A tyrosine at the end of an exposed β-strand is the landmark of this site on a thioesterase superfamily protein from Halorhodospira. All structures here are computed models, and all binding outcomes are predictions drawn from them, not measurements.

Target sequence: MAELLEQVRAARAAGDYERLTDLVPYARLIGMRFEACPEGEGLCIRLPYRDDLIGRPGSGSLHGGLLGAFLEHGAIMQILWEGQSCYLPRIINFHVDYLRRGAQETTYAAVEIRRQGRRVANVHASAWQSDPKRPIAAARGHFLLTPPEGTD

Starting 90-residue minibinder: GDYEFYGKSEITVNIRVPKEEAEEFAEKLEELAEEFNKEMAEEYGEDADPDSEFLKYSAELDENGEDVIFTITFIHGPLPVWLLIALLFQ

Predicted starting complex, target first:
């Protein structure tokens, strides 16, 4: 945990976005890639297409669970990247809207931290392929940034 | 360990399903809910209450009457979010 946070901070300081993919096993497993967002601060997130990302054989659509994982891990990495948390973010709640089918193309995501207090971050995310104004999925949620109280 | 904090997280998923496919989807979702609620009640329920709702859903037609929107909520403990969502897309 602390080691992951330190490694993310080191990658940010070095401008080494490719290193982020190697730090999170799920991001590496599904092939997520990270880069600087062109219009602002934060990460632009990609999921290059692979044949094993399709849901049902012959459907031509990305697996919905994979797309959900993409958004979830993108949100977590964005929170770590912005460098305000001392702990791995933990989901309090997470809402995903599946808006349209994902094609056999690279998928992009952007995550916005809407508010970040000491204990809780609120994030919004969207995923798209050809047009960021026509997302294929959108998510929002709240993440816990500190250990829960009363734990032994 | 003894992790007492809220232990619970809430995942809500909205899935749009063509009306002609909605009945089959609902049947699969009913089976999943029954299995999931049983498993979670045995593992995380205080009293193994058979009425515990760790997975619940509702369904509504969209504005055009063409699709059904399923709203599905998981209340869970240690399971990864992506795994829970993946169950819906089997």

That tyrosine, target Tyr98, meets both the binder's first strand and its second helix. In the strand, binder Glu10, Thr12 and Asn14 form backbone hydrogen bonds with target Ile92, Phe94, Val96 and Tyr98. The helix lays binder Val81, Trp82, Ile85 and Phe89 against the neighbouring surface. All substitutions are in the binder.

## Mutant 1

What happens when p.Tyr3Glu, p.Phe5Tyr, p.Glu10Val and p.Val81Leu are made together?

The modelled interface deteriorates, and the binder cannot be placed reliably. Binder Val81 originally fits against target Glu72, Ile91 and Phe94, where a larger leucine may be crowded. The loop substitutions at 3 and 5, or the strand substitution at 10, could also be responsible.

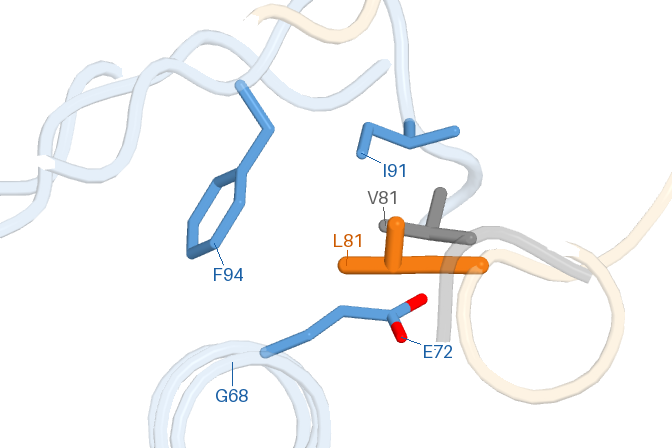
Binder p.Val81Leu, with the old side chain gray, the new one orange, and target Gly68, Glu72, Ile91 and Phe94 blue. Dashes in these pictures mark polar contacts in a single prediction; the discussion ignores those that don't recur across predictions.

## Mutant 2

Does p.Leu79Ile, in the second helix, make a difference?

Yes, this mutant is expected to be a weaker binder, and its pose is uncertain. Binder Leu79 has no consistent target contact in the starting design, so contacts do not explain the result. A β-branched isoleucine may suit the helix less well.

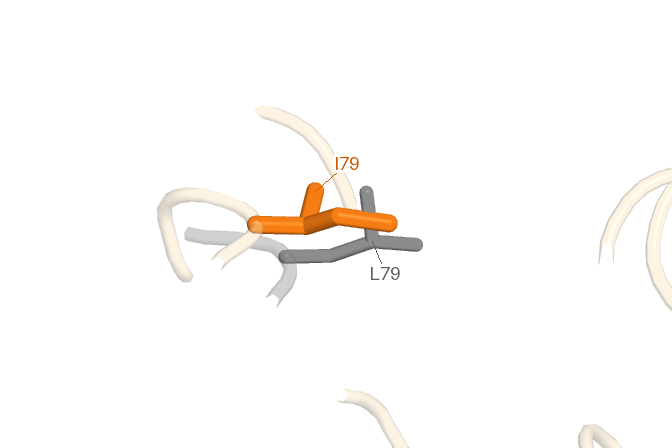
Binder p.Leu79Ile, with no target residue near enough to draw.

## Mutant 3

How does the design fare with p.Ser9Trp, p.Trp82Tyr, p.Ala86Tyr and p.Phe89Tyr?

It comes out behind in the prediction, without a dependable pose. Beforehand, binder Ser9 hydrogen-bonds to the backbone of target Ile91, and binder Trp82 rests on target Tyr26, Ala69 and His73. Binder Ala86 and Phe89 both lie by target His63, where two tyrosines may be too bulky, though no single cause is isolated.

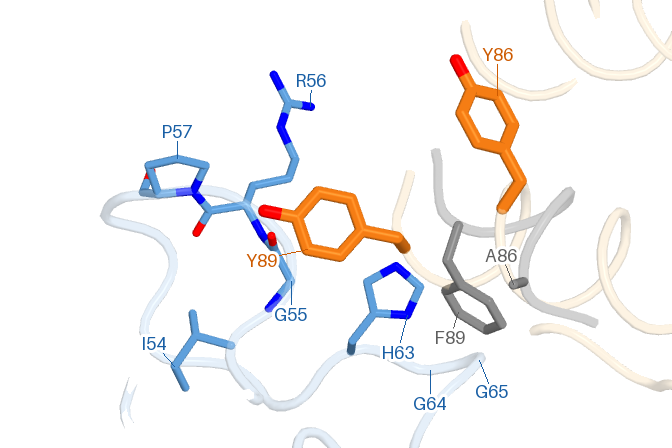
Binder p.Phe89Tyr and p.Ala86Tyr, laid onto the earlier pose near target Ile54, Arg56, His63, Gly64 and Gly65.

## Mutant 4

What follows from pairing p.Tyr3Arg with p.Phe89Leu?

The prediction is essentially unchanged, so the starting design stays. Binder Arg3 only grazes the target. Binder Leu89 keeps the contacts with target Gly64 and Tyr98, gives up His63 and hydrogen-bonds through its backbone to Ser61. As the pose shifts, binder Trp82 gains contacts while Ser9 and Ile11 lose some, and these changes may cancel.

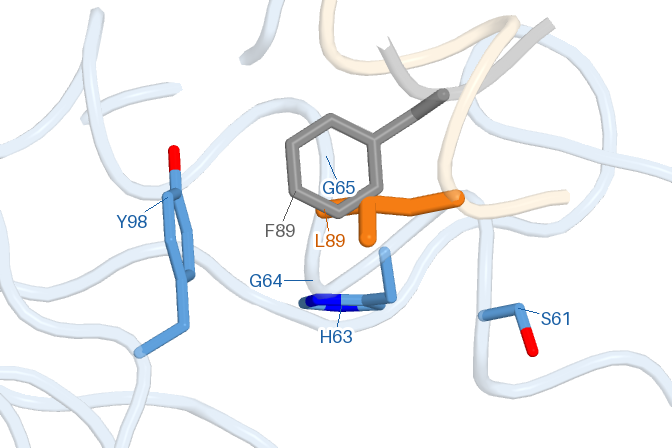
Binder p.Phe89Leu beside target Ser61, His63, Gly64, Gly65 and Tyr98.

## Mutant 5

Where do p.Tyr6Asn, p.Ser9Ala, p.Glu10Gln and p.Phe89Leu take the design?

The modelled interface improves, and all four enter the best design so far. Binder position 6 lets go of target Pro148, and binder Ala9 touches target Ile91 without serine's hydrogen bond. Binder Gln10 preserves the strand pairing, and Leu89 rests on target Gly64.

The pose shifts too. Binder Ile11 moves from target Phe94 to Ile91, and binder Leu79 and Trp82 reach target Tyr26 and Gly68, respectively. Binder Val81 leaves target Glu72, and binder Lys28 no longer sits near the like-charged target Arg56. This reseating may explain the gain, but no one substitution can claim it.

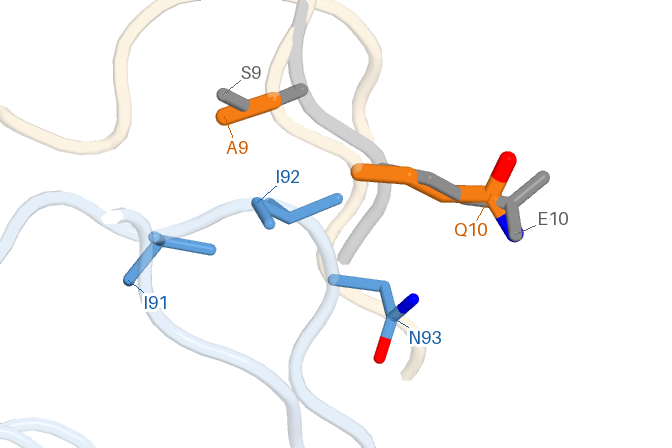
Binder p.Glu10Gln and p.Ser9Ala alongside target Ile91, Ile92 and Asn93.

## Mutant 6

What is the effect of p.Ala9Pro with p.Trp82Tyr?

A much weaker binder is expected, and no trustworthy pose emerges. Proline lacks a backbone amide hydrogen and may distort the binder's strand beside target Ile91. Tyrosine replaces a broad indole that spans target Gly68, Ala69, Phe94 and Val96 and hydrogen-bonds to Glu72. Both binding elements may therefore be disturbed at once.

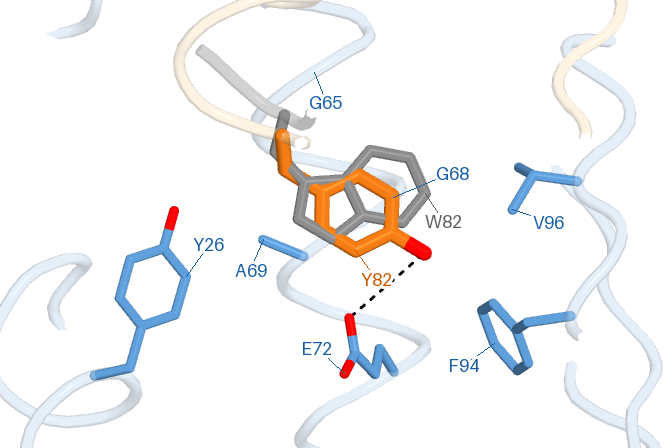
Binder p.Trp82Tyr among target Tyr26, Gly68, Ala69, Glu72, Phe94 and Val96.

## Mutant 7

How do p.Tyr3Arg, p.Ala9Gly, p.Trp82Tyr and p.Leu89Tyr perform as a set?

They come out behind in the prediction. Binder Tyr82 still hydrogen-bonds to target Glu72 but misses Phe94 and Val96. Binder Gly9 only brushes target Ile91, Arg3 makes no lasting contact, and binder Ile11 and Ile85 lose target Ile91 and Tyr98, respectively. New contacts appear, including hydrogen bonds from binder Tyr89 to target Arg100 and Arg101, but they seem not to repay the lost nonpolar packing.

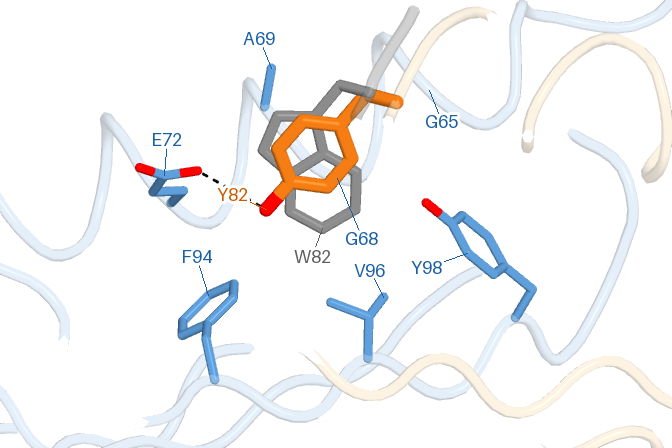
Binder p.Trp82Tyr with target Gly65, Gly68, Ala69, Glu72, Phe94 and Val96.

## Mutant 8

What do p.Arg16Pro and p.Phe74Val, in the first and third strands, do together?

The result is expected to be a stronger binder and becomes the best design so far. Binder Pro16 lies against target Tyr98, whereas arginine has no steady partner. Proline rings often stack well on aromatic faces, which may help here. Binder position 74 stays off the target with either residue, but could contribute through the fold.

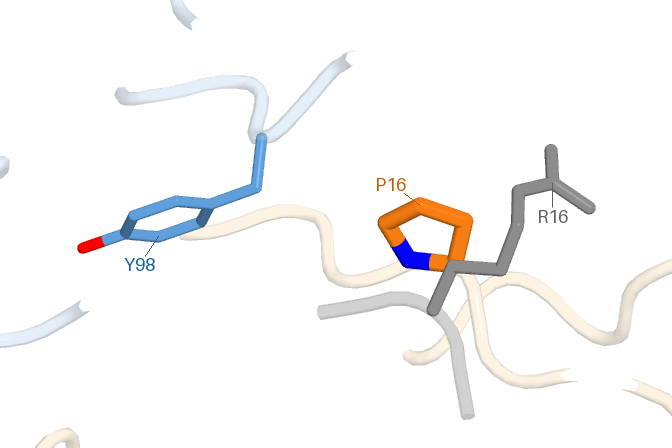
Binder p.Arg16Pro next to target Tyr98.

## Mutant 9

Does the loop substitution p.Gly77Asp alter the prediction?

It does: the mutant comes out ahead, and Asp77 joins the best design so far. Neither residue holds a target contact, but binder Gln10 now touches target Asn93. The benefit is probably indirect, perhaps because a less flexible residue steadies the loop leading into the second helix.

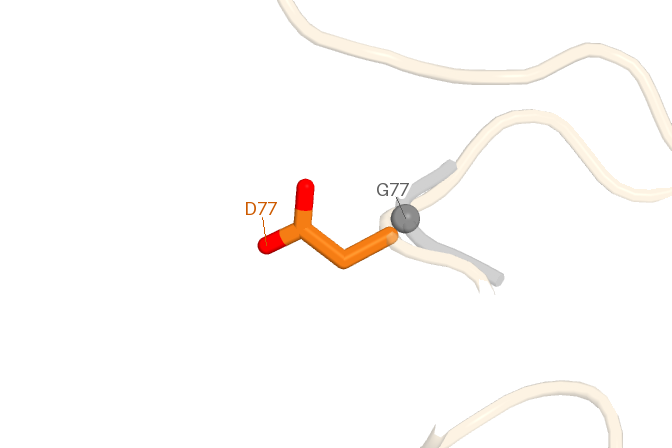
Binder p.Gly77Asp, with no target residue within drawing range.

## Mutant 10

What comes of combining p.Tyr3Ser, p.Pro16Tyr, p.Glu60Arg and p.Leu79Gly?

The modelled interface holds level, and none is kept. Binder Tyr16 pairs its backbone with target Tyr98 and touches Leu99, while binder Ala86 and Gln90 gain contacts. Against that, binder positions 3, 79 and 89 lose target Pro148, Tyr26 and Gly64, respectively. Binder position 60, in the second strand, remains outside the interface. Gains and losses plausibly balance.

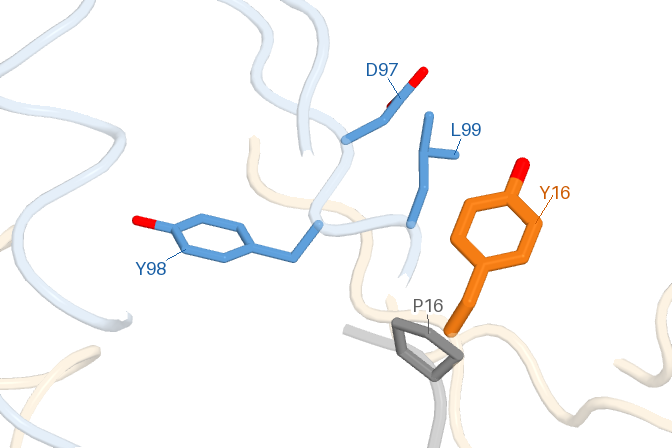
Binder p.Pro16Tyr beside target Asp97, Tyr98 and Leu99.

## Mutant 11

How does the design respond to p.Gly7Gln and p.Pro78Met?

The modelled interface deteriorates sharply. Binder Pro78, at the start of the second helix, nestles against target Glu72 and Ile91, and methionine keeps neither contact. Binder Gln10 and Leu79 also lose target Asn93 and Tyr26, respectively. The compact, rigid proline may seat the helix, although binder loop position 7 could matter even without touching the target.

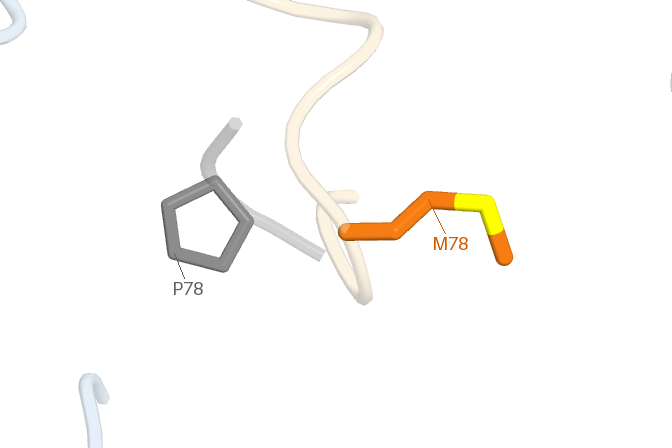
Binder p.Pro78Met, with the old binder laid onto the new pose and no target residue close enough to draw.

## Mutant 12

What does p.Ile85Val do on its own?

Predicted binding stays about the same, and isoleucine is retained. Shorter by one carbon, valine still meets target Gly65 from the binder's helix but no longer reaches Tyr98. That contact appears dispensable, perhaps because other binder residues also cover the ring.

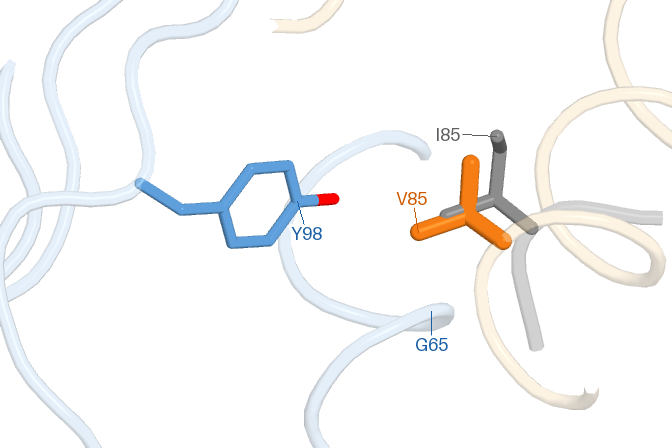
Binder p.Ile85Val near target Gly65 and Tyr98.

## Mutant 13

How does a mutant carrying p.Tyr3Glu, p.Phe5Tyr, p.Ala9Ser and p.Gln10Val compare?

In the prediction it falls behind the best design so far. Binder position 3 loses target Pro148, which binder Tyr5 picks up in place of target Arg90. Binder Val10 maintains the strand pairing but loses target Asn93, while binder Ser9 regains its hydrogen bond to target Ile91. Reduced side-chain packing is a possible cause.

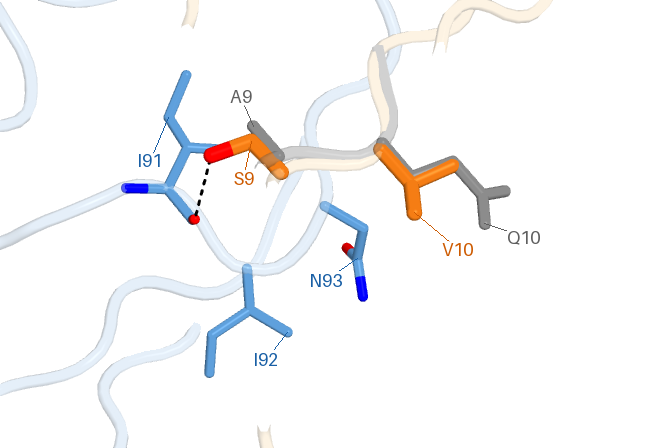
Binder p.Gln10Val and p.Ala9Ser opposite target Ile91, Ile92 and Asn93.

## Mutant 14

What results from p.Asp2Ser, p.Tyr3Ser, p.Phe5Leu and p.Ala9Ser?

The prediction is roughly a tie, and the set is not adopted. The binder's opening loop releases target Arg90, Leu144 and Pro148, while binder Ser9 again hydrogen-bonds to the backbone of target Ile91. Either the loop contacts are worth little or that bond offsets their loss.

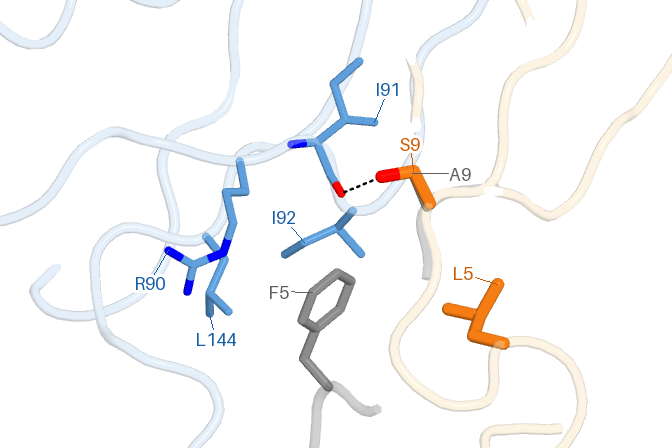
Binder p.Ala9Ser and p.Phe5Leu with target Arg90, Ile91, Ile92 and Leu144.

## Mutant 15

What happens with p.Glu4Val, p.Val13Thr, p.Pro16Tyr and p.Leu89Glu?

This mutant comes out far behind in the prediction, with no reliable placement. Binder Glu4 has no regular target partner, but Val13, Pro16 and Leu89 all touch target Tyr98 beforehand. Polar threonine and charged glutamate probably suit that nonpolar cluster poorly, though the individual effects cannot be separated.

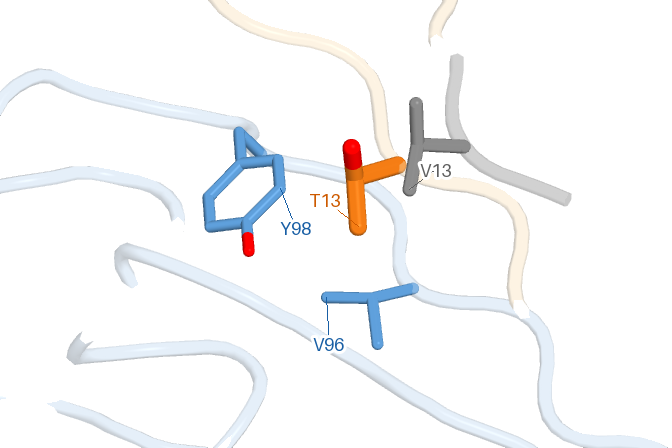
Binder p.Val13Thr beside target Val96 and Tyr98.

## What the predictions favor

Mutant 9 is the best design overall and is expected to be a far stronger binder than the start. It carries p.Tyr6Asn, p.Ser9Ala, p.Glu10Gln, p.Arg16Pro, p.Phe74Val, p.Gly77Asp and p.Phe89Leu, and its interface is modelled with confidence.

Final sequence: GDYEFNGKAQITVNIPVPKEEAEEFAEKLEELAEEFNKEMAEEYGEDADPDSEFLKYSAELDENGEDVIFTITVIHDPLPVWLLIALLLQ

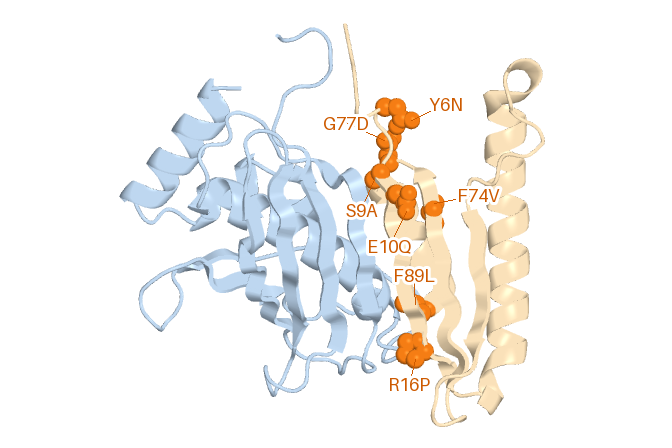
The final complex, with the target pale blue, the binder pale orange and side chains that differ from the start as orange spheres.

The predictions favor a binder strand that pairs with the target's exposed strand through binder positions 10, 12 and 14, with glutamine at 10 and a small alanine at 9. Around target Tyr98 they favor nonpolar side chains: binder Val13, Ile15, Pro16 and Leu89, with either isoleucine or valine nearby at 85.

In the binder's helix, the favored arrangement has Pro78 against target Glu72 and Ile91, and a broad Trp82 that reaches target Phe94 and Val96 while hydrogen-bonding to Glu72. Just before the helix, aspartate at 77 does better than glycine without touching the target. The aromatic residues at binder positions 3 and 5 appear less essential.

The predictions argue against proline or glycine at binder position 9, methionine at 78, tyrosine at 82, and threonine at 13 or glutamate at 89. Each of these appears only alongside other substitutions, so these cautions remain inferences.